# Recognition of a bacterial cytoplasmic protein by a helical minibinder

The target was a bacterial cytoplasmic protein, or possibly one domain of it. Its site combined aromatic and aliphatic side chains with acidic loops and exposed backbone.

Target sequence: MTAPDYIRAHKHSMGNRNEILSSERCGCFYCLEIFLPIEVKEWIDEKGGVSQTALCPRCGIDSVIGSGSGYPITIEFLRLMKEHWFALQVAT

Starting binder, 73 residues: MEKELILLMRLFRKIIKQFESGKISISEFKYLFNSIMEIIEEMEKENPEYSGFFEYVKLKIYSRYDNVIAQHQ

In silico complex, binder last:
Amino acid sequence: MTAPDYIRAHKHSMGNRNEILSSERCGCFYCLEIFLPIEVKEWIDEKGGVSQTALCPRCGIDSVIGSGSGYPITIEFLRLMKEHWFALQVAT
Amino acid sequence: MEKELILLMRLFRKIIKQFESGKISISEFKYLFNSIMEIIEEMEKENPEYSGFFEYVKLKIYSRYDNVIAQHQ
């Protein structure tokens, strides 16, 4: 049994410049906004003078994936990622 | 609380830029990294119901720290 798609998709949130720029649409799995690649204003993780990781243009978190990843950029998929990666834990 | 963590992530990004431009030493960079992690861990102790968010932020900050240190060589 393989890990769910919304877990495997997380690796596409880092070092994703080429993938994001080749995407038709992007989504942030923290704030659940969907946007075009051109709307990405800030990039981080410089390699060879070129920053490699997109920041969300709304919330500023490096939690952006693009459709070029092969994963669906829908609110439903992004919400599953949010619930997994940002879910609250109760410690009692 | 989310806003404070976002600001800390932005602060760390600025610290990386200062180190990469030669404005601070590697010792200063490591000191500032540790200071940010201490703040995040204090916030986590005060807000244990948000531990998933804190773990995500720490994962991202550690990953970037390691990449910067590796590229320093």
């Amino acid at each position: 049994m393989t890990a769910p798609d919304y877990i495997r998709a997380h690796k596409h949130s880092m070092g994703n410049r080429n993938e994001i720029l080749s995407s038709e649409r992007c989504g942030c799995f923290y704030c659940l906004e969907i946007f075009l690649p051109i709307e990405v204003k800030e990039w981080i993780d410089e390699k060879g003078g070129v920053s490699q990781t997109a920041l969300c243009p709304r919330c500023g978190i490096d939690s952006v994936i693009g459709s070029g990843s092969g994963y669906p950029i829908t609110i439903e998929f992004l919400r599953l990622m949010k619930e997994h990666w940002f879910a609250l834990q109760v410690a009692t | 609380m989310e806003k404070e963590l976002i600001l800390l992530m932005r602060l760390f990004r600025k610290i990386i830029k200062q180190f990469e431009s030669g404005k601070i030493s590697i010792s200063e960079f490591k000191y500032l990294f540790n200071s940010i992690m201490e703040i995040i861990e204090e916030m986590e102790k005060e807000n244990p119901e948000y531990s998933g968010f804190f773990e995500y932020v720490k994962l991202k900050i550690y990953s970037r720290y390691d990449n910067v240190i590796a590229q320093h060589q």

All structures and effects on binding described here were inferred by computation, and none was observed experimentally.

The binder initially approached through helices 1 and 3 and a loop. Its aromatic residues lay against target Phe29, Tyr30, Trp85 and Phe86, while its basic residues met target Glu42, Asp45 and Asp62.

## The helical faces

Glu2Asp with Gly52Pro came out behind the starting design in the prediction. Binder Glu2 had only grazed target Tyr30, and binder Gly52 the target stretch around Trp85. The variant could not be placed reliably, perhaps because proline disrupted helix 3, although neither substitution was tested alone.

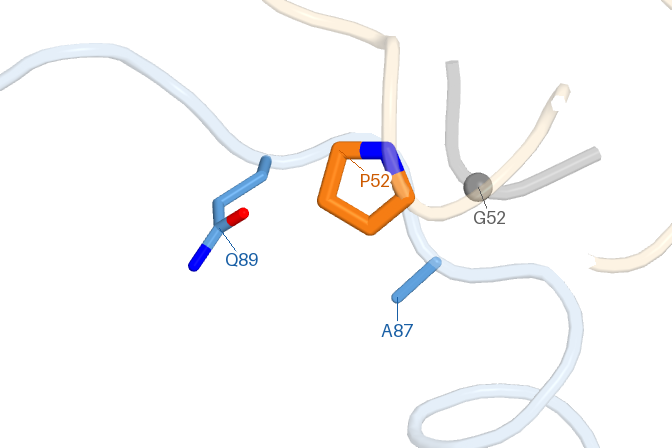
Gly52Pro near target Ala87 and Gln89, with the old side chain gray, the new one orange and target residues blue. Dashes in these pictures mark polar contacts in a single prediction; the description keeps to bonds found in a majority of the models.

Arg10Tyr with Arg13Lys, both in helix 1, was disfavored by the calculation and gave no dependable complex. Binder Arg10 had lacked a steady partner, whereas Arg13 had formed a salt bridge with target Glu42 and rested on target Ile44. Lysine keeps the charge but offers less reach and fewer hydrogen-bond donors, a possible cost that could not be separated from the tyrosine's effect.

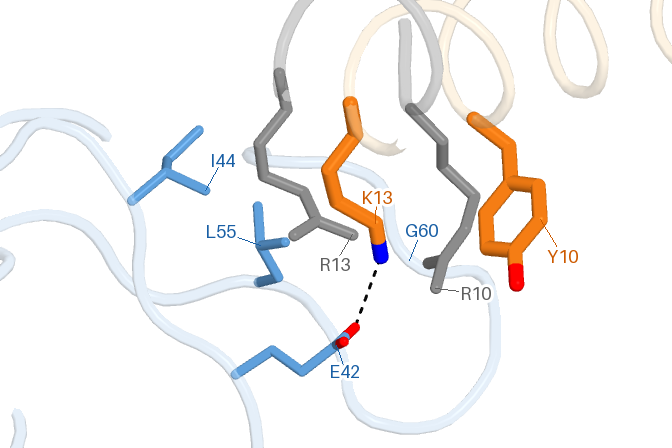
Arg10Tyr and Arg13Lys with target Glu42, Ile44, Leu55 and Gly60.

Lys60Asn, in helix 3, was predicted to impair binding and left the binding mode uncertain. The lysine had lain against target Met14, hydrogen-bonded to target Ser13, and engaged both the carboxylate and backbone of target Asp62. Asparagine was probably too short to span these partners.

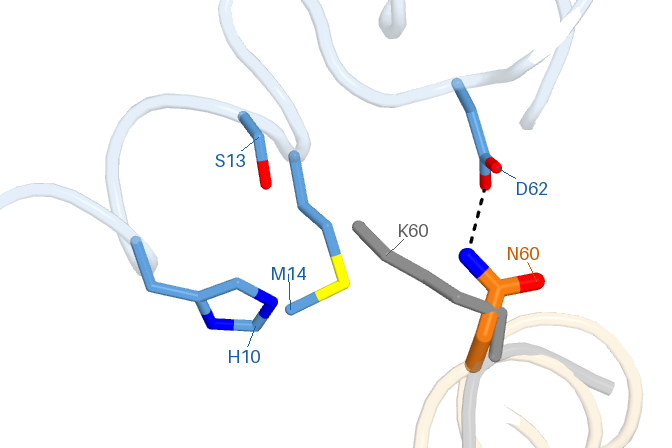
Lys60Asn with target His10, Ser13, Met14 and Asp62.

Arg13Lys with Tyr56Leu was a poorer predicted binder, again without a trustworthy placement. Binder Tyr56 had nestled among target His10, Phe29, Trp85 and Phe86 and hydrogen-bonded to the target's Asp62 backbone. Leucine may have filled this aromatic pocket poorly, but the change at position 13 could also have been responsible.

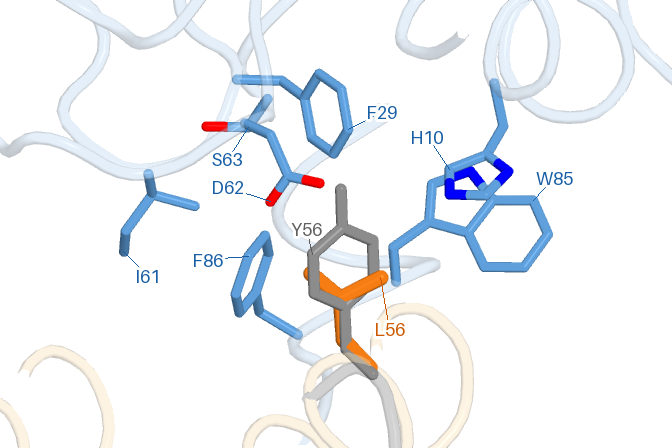
Tyr56Leu among target His10, Phe29, Asp62, Trp85 and Phe86.

## The aromatic patch and its surroundings

Gly52Asn with Asn67Leu, both in helix 3, came out ahead in the prediction and became the best design so far. Where glycine had made only glancing contact, Asn52 packed against target His84 and Trp85 and hydrogen-bonded to the His84 backbone. Leu67 reached target Asp45, whereas its predecessor had no steady partner. Binder Phe53 gained a main-chain hydrogen bond with target Trp85 but left target Tyr30. Either substitution could have supplied the benefit.

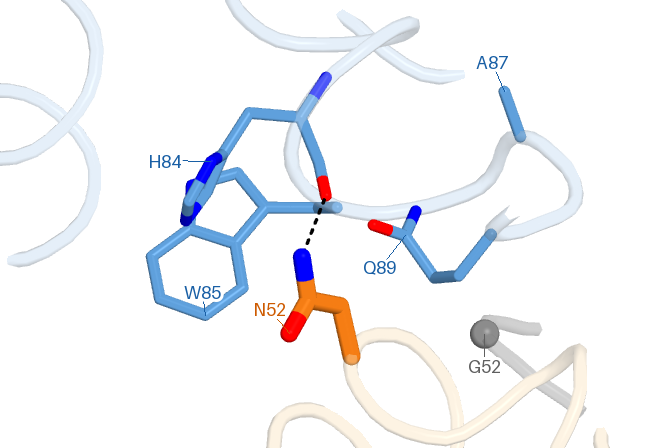
Gly52Asn beside target His84, Trp85, Ala87 and Gln89.

Tyr56Phe with Lys60Arg was expected to be a stronger binder, and both were carried forward. Phe56 stayed against target Phe29 and Phe86, giving up the hydroxyl's hydrogen bond and contact with target Trp85. Arg60 kept the salt bridge to target Asp62 and reached the backbone of target His10. The hydroxyl thus appeared dispensable, at least alongside arginine's broad hydrogen-bonding group.

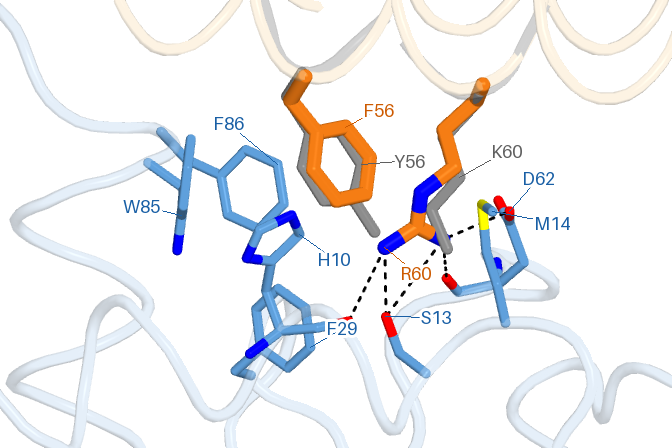
Tyr56Phe and Lys60Arg with target His10, Ser13, Phe29, Asp62 and Phe86.

Arg10Phe was predicted to improve binding and was kept. By this stage the arginine had been hydrogen-bonding to the backbone of target Cys59; the phenyl ring instead lay on target Gly60 and Ile61. Covering this nonpolar surface apparently outweighed the lost bond. The earlier tyrosine had been paired with Arg13Lys, so its result did not rule out a ring here.

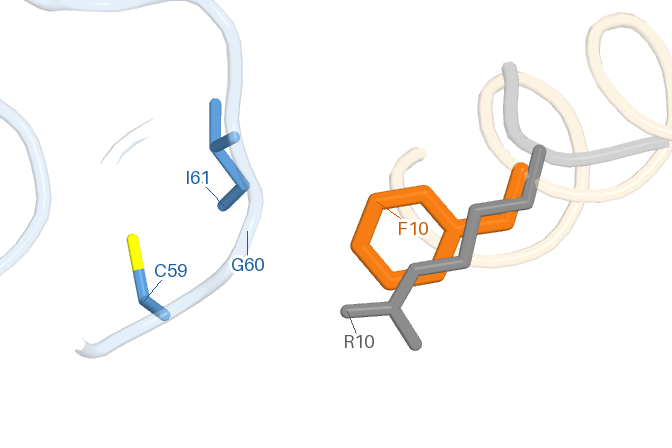
Arg10Phe with target Cys59, Gly60 and Ile61.

## Helix 2 and the interface core

The calculation made little distinction between Lys45Arg and the best design so far, which retained lysine. Neither side chain at this helix 2 position touched the target consistently.

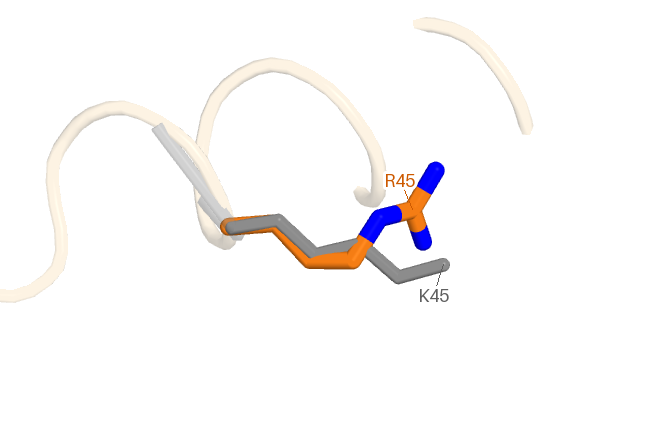
Lys45Arg, with no target residue close enough to be drawn.

Arg13Thr with Phe56Leu came out far behind in the prediction, with no credible docking. Binder Arg13 had by now settled across target Ile44 and Leu55, hydrogen-bonding to the target's Gly60 backbone and pairing with its Asp62. Short, neutral threonine could hardly replace that network, while leucine removed the ring facing target Phe29 and Phe86. Either loss may have been decisive.

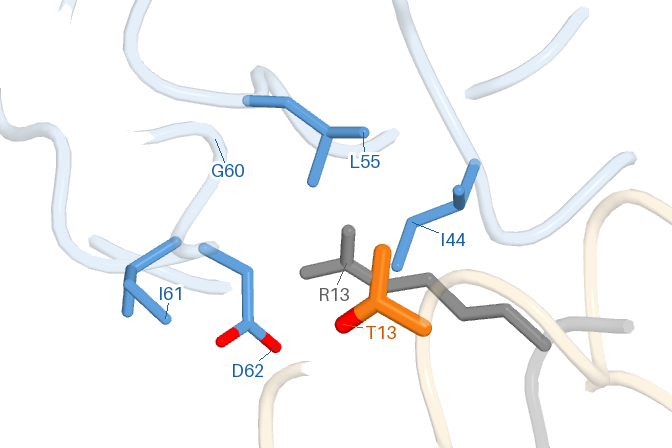
Arg13Thr with target Ile44, Leu55, Gly60 and Asp62.

Ser51Ala with Phe53Met, in helix 3, left predicted binding about the same and was not adopted. Alanine, like serine, merely brushed target Gln89. Methionine preserved both the packing on target Phe86 and the main-chain bond to target Trp85, suggesting that a flexible hydrophobe could stand in for this ring.

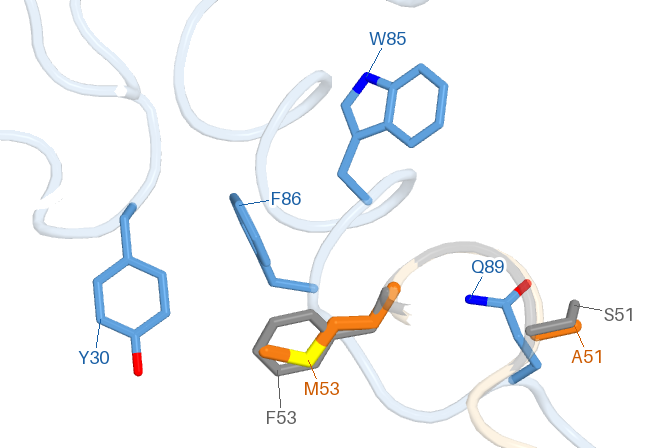
Ser51Ala and Phe53Met near target Tyr30, Trp85, Phe86 and Gln89.

## The rim and the polar contacts

Glu20Lys, in helix 1, was neither favored nor disfavored by the calculation and was set aside. It replaced a like-charge encounter with target Glu46 by a salt bridge, while binder Gln71 lost a hydrogen bond to the target's Gly48 backbone. These effects may have cancelled, and salt bridges exposed to water often contribute little.

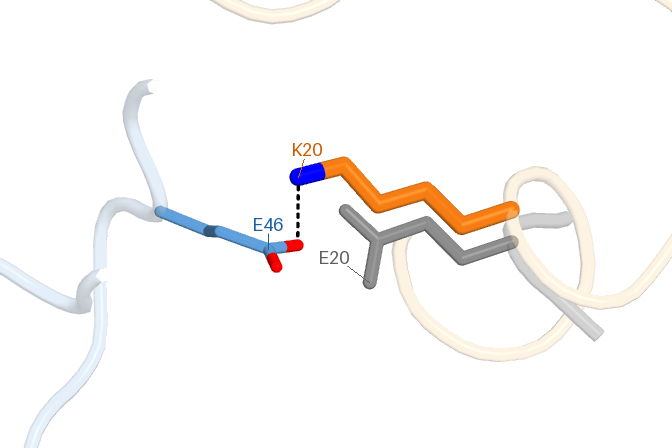
Glu20Lys opposite target Glu46.

Glu20Lys with Glu49Arg was a better predicted binder, and both entered the best design so far. The same exchange of salt bridge and hydrogen bond recurred. In the binder's loop, Arg49 packed on target Leu88 and shared a main-chain hydrogen bond with target Gln89, just as glutamate had. Since Lys20 alone had been neutral, the gain pointed to Arg49 or the combination. The local contacts did not explain it, though a more positive binder might suit this acidic site.

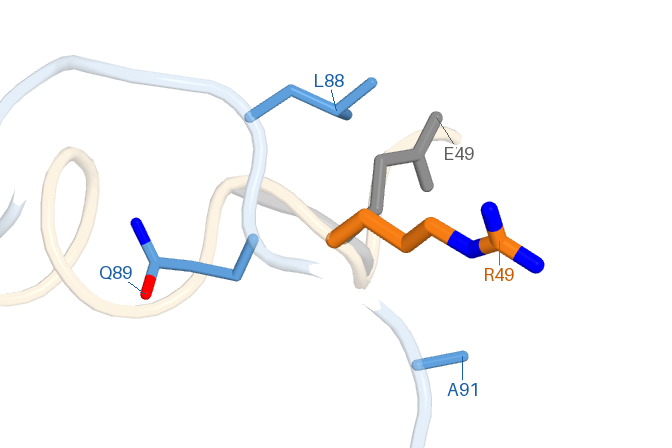
Glu49Arg beside target Leu88, Gln89 and Ala91.

Arg49Lys with Arg60His came out roughly level in the prediction, so both arginines stayed. Lys49 kept the main-chain bond but lost contact with target Leu88. His60 gave up the salt bridge and the bond to target Ser13, yet hydrogen-bonded to target His10 and Asp62 and still touched target Met14. Position 60 therefore seemed to tolerate losing its salt bridge if the side chain still linked these partners.

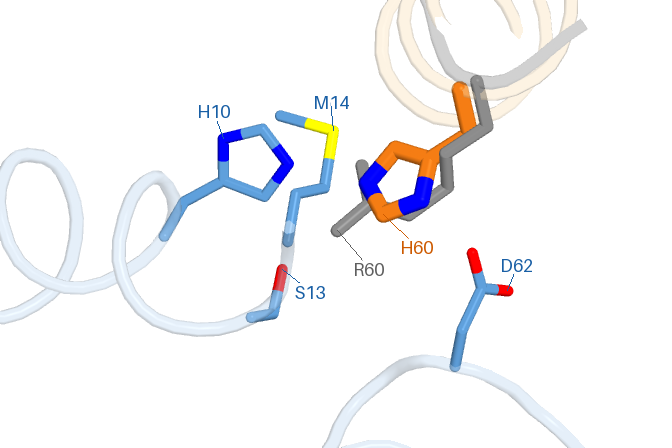
Arg60His with target His10, Ser13, Met14 and Asp62.

## Positions in and around the helical bundle

The calculation favored Met9Leu, in helix 1, and it was retained. Both residues only skimmed target Asp62, although binder Phe56 gained contact with target Ser63. Direct contacts offered little explanation; leucine may have steadied the helices that present the binding face.

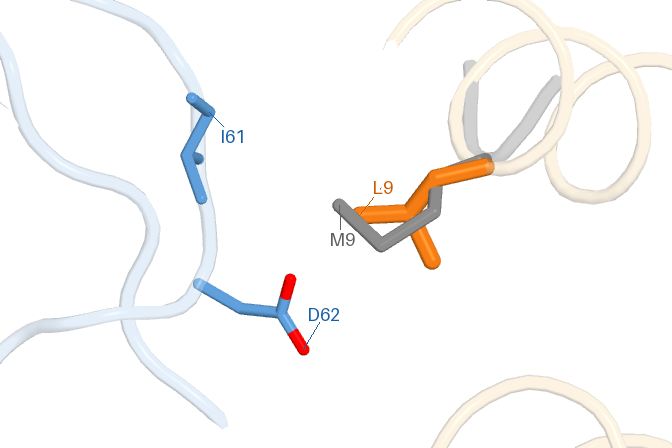
Met9Leu near target Ile61 and Asp62.

Glu41Tyr with Asp66Ala made no appreciable difference to predicted binding and was not carried forward. These positions, in helices 2 and 3, had no lasting target contact before or after.

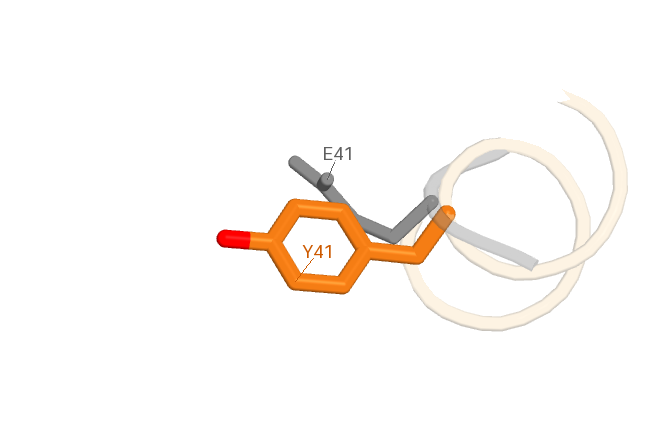
Glu41Tyr, with no target residue near enough to be shown.

Ile6Tyr with Phe56Lys was expected to be a much weaker binder, and no convincing complex emerged. Binder Ile6 had fitted against target Tyr30 and Ile61, and binder Phe56 among target His10, Phe29, Ile61, Ser63 and Phe86. Tyrosine may have crowded the first contact, while lysine would have brought a charge into a largely nonpolar pocket. Their shares of the loss remained unresolved.

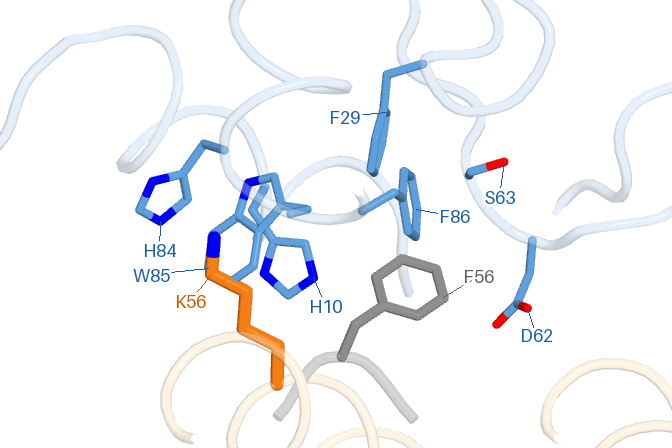
Phe56Lys, with the variant overlaid on the earlier design's pose, among target His10, Phe29, Asp62, Trp85 and Phe86.

## The complete interface

The best design overall carried Met9Leu, Arg10Phe, Glu20Lys, Glu49Arg, Gly52Asn, Tyr56Phe, Lys60Arg and Asn67Leu. It came out far ahead of the start in the prediction, with a confidently modelled interface.

Final sequence: MEKELILLLFLFRKIIKQFKSGKISISEFKYLFNSIMEIIEEMEKENPRYSNFFEFVKLRIYSRYDLVIAQHQ

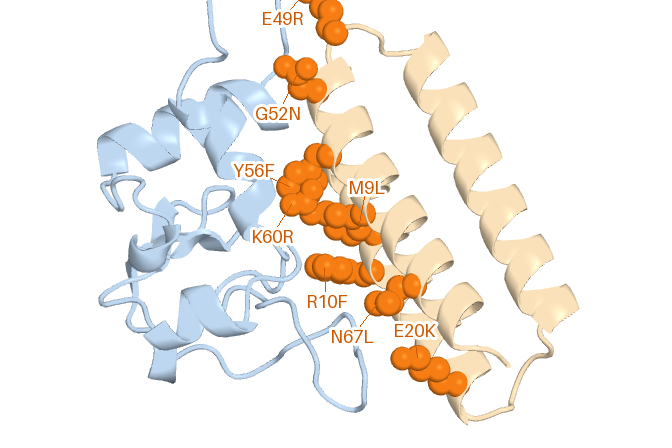
The final complex, with the target pale blue, the binder pale orange and side chains differing from the start as orange spheres.

The predictions favored a hydrophobic core: binder Ile6 and Phe10 around target Ile61, an aromatic ring at binder position 56 against target Phe29 and Phe86, and phenylalanine or methionine at 53, with leucine at 9 close by. Beside this core they favored basic residues, with binder Arg13, Arg60 and Arg64 converging on target Asp62, although histidine was tolerated at 60. At the binder's edges, Asn52 with Leu67 and Lys20 with Arg49 were favored as pairs, and main-chain bonds to target Trp85 and Gln89 persisted.

The calculations argued against asparagine at binder position 60. On the less certain evidence of paired substitutions, they also disfavored proline at 52, replacing Arg13, and removing the ring at 56. Changes at positions with no target contact brought no predicted gain.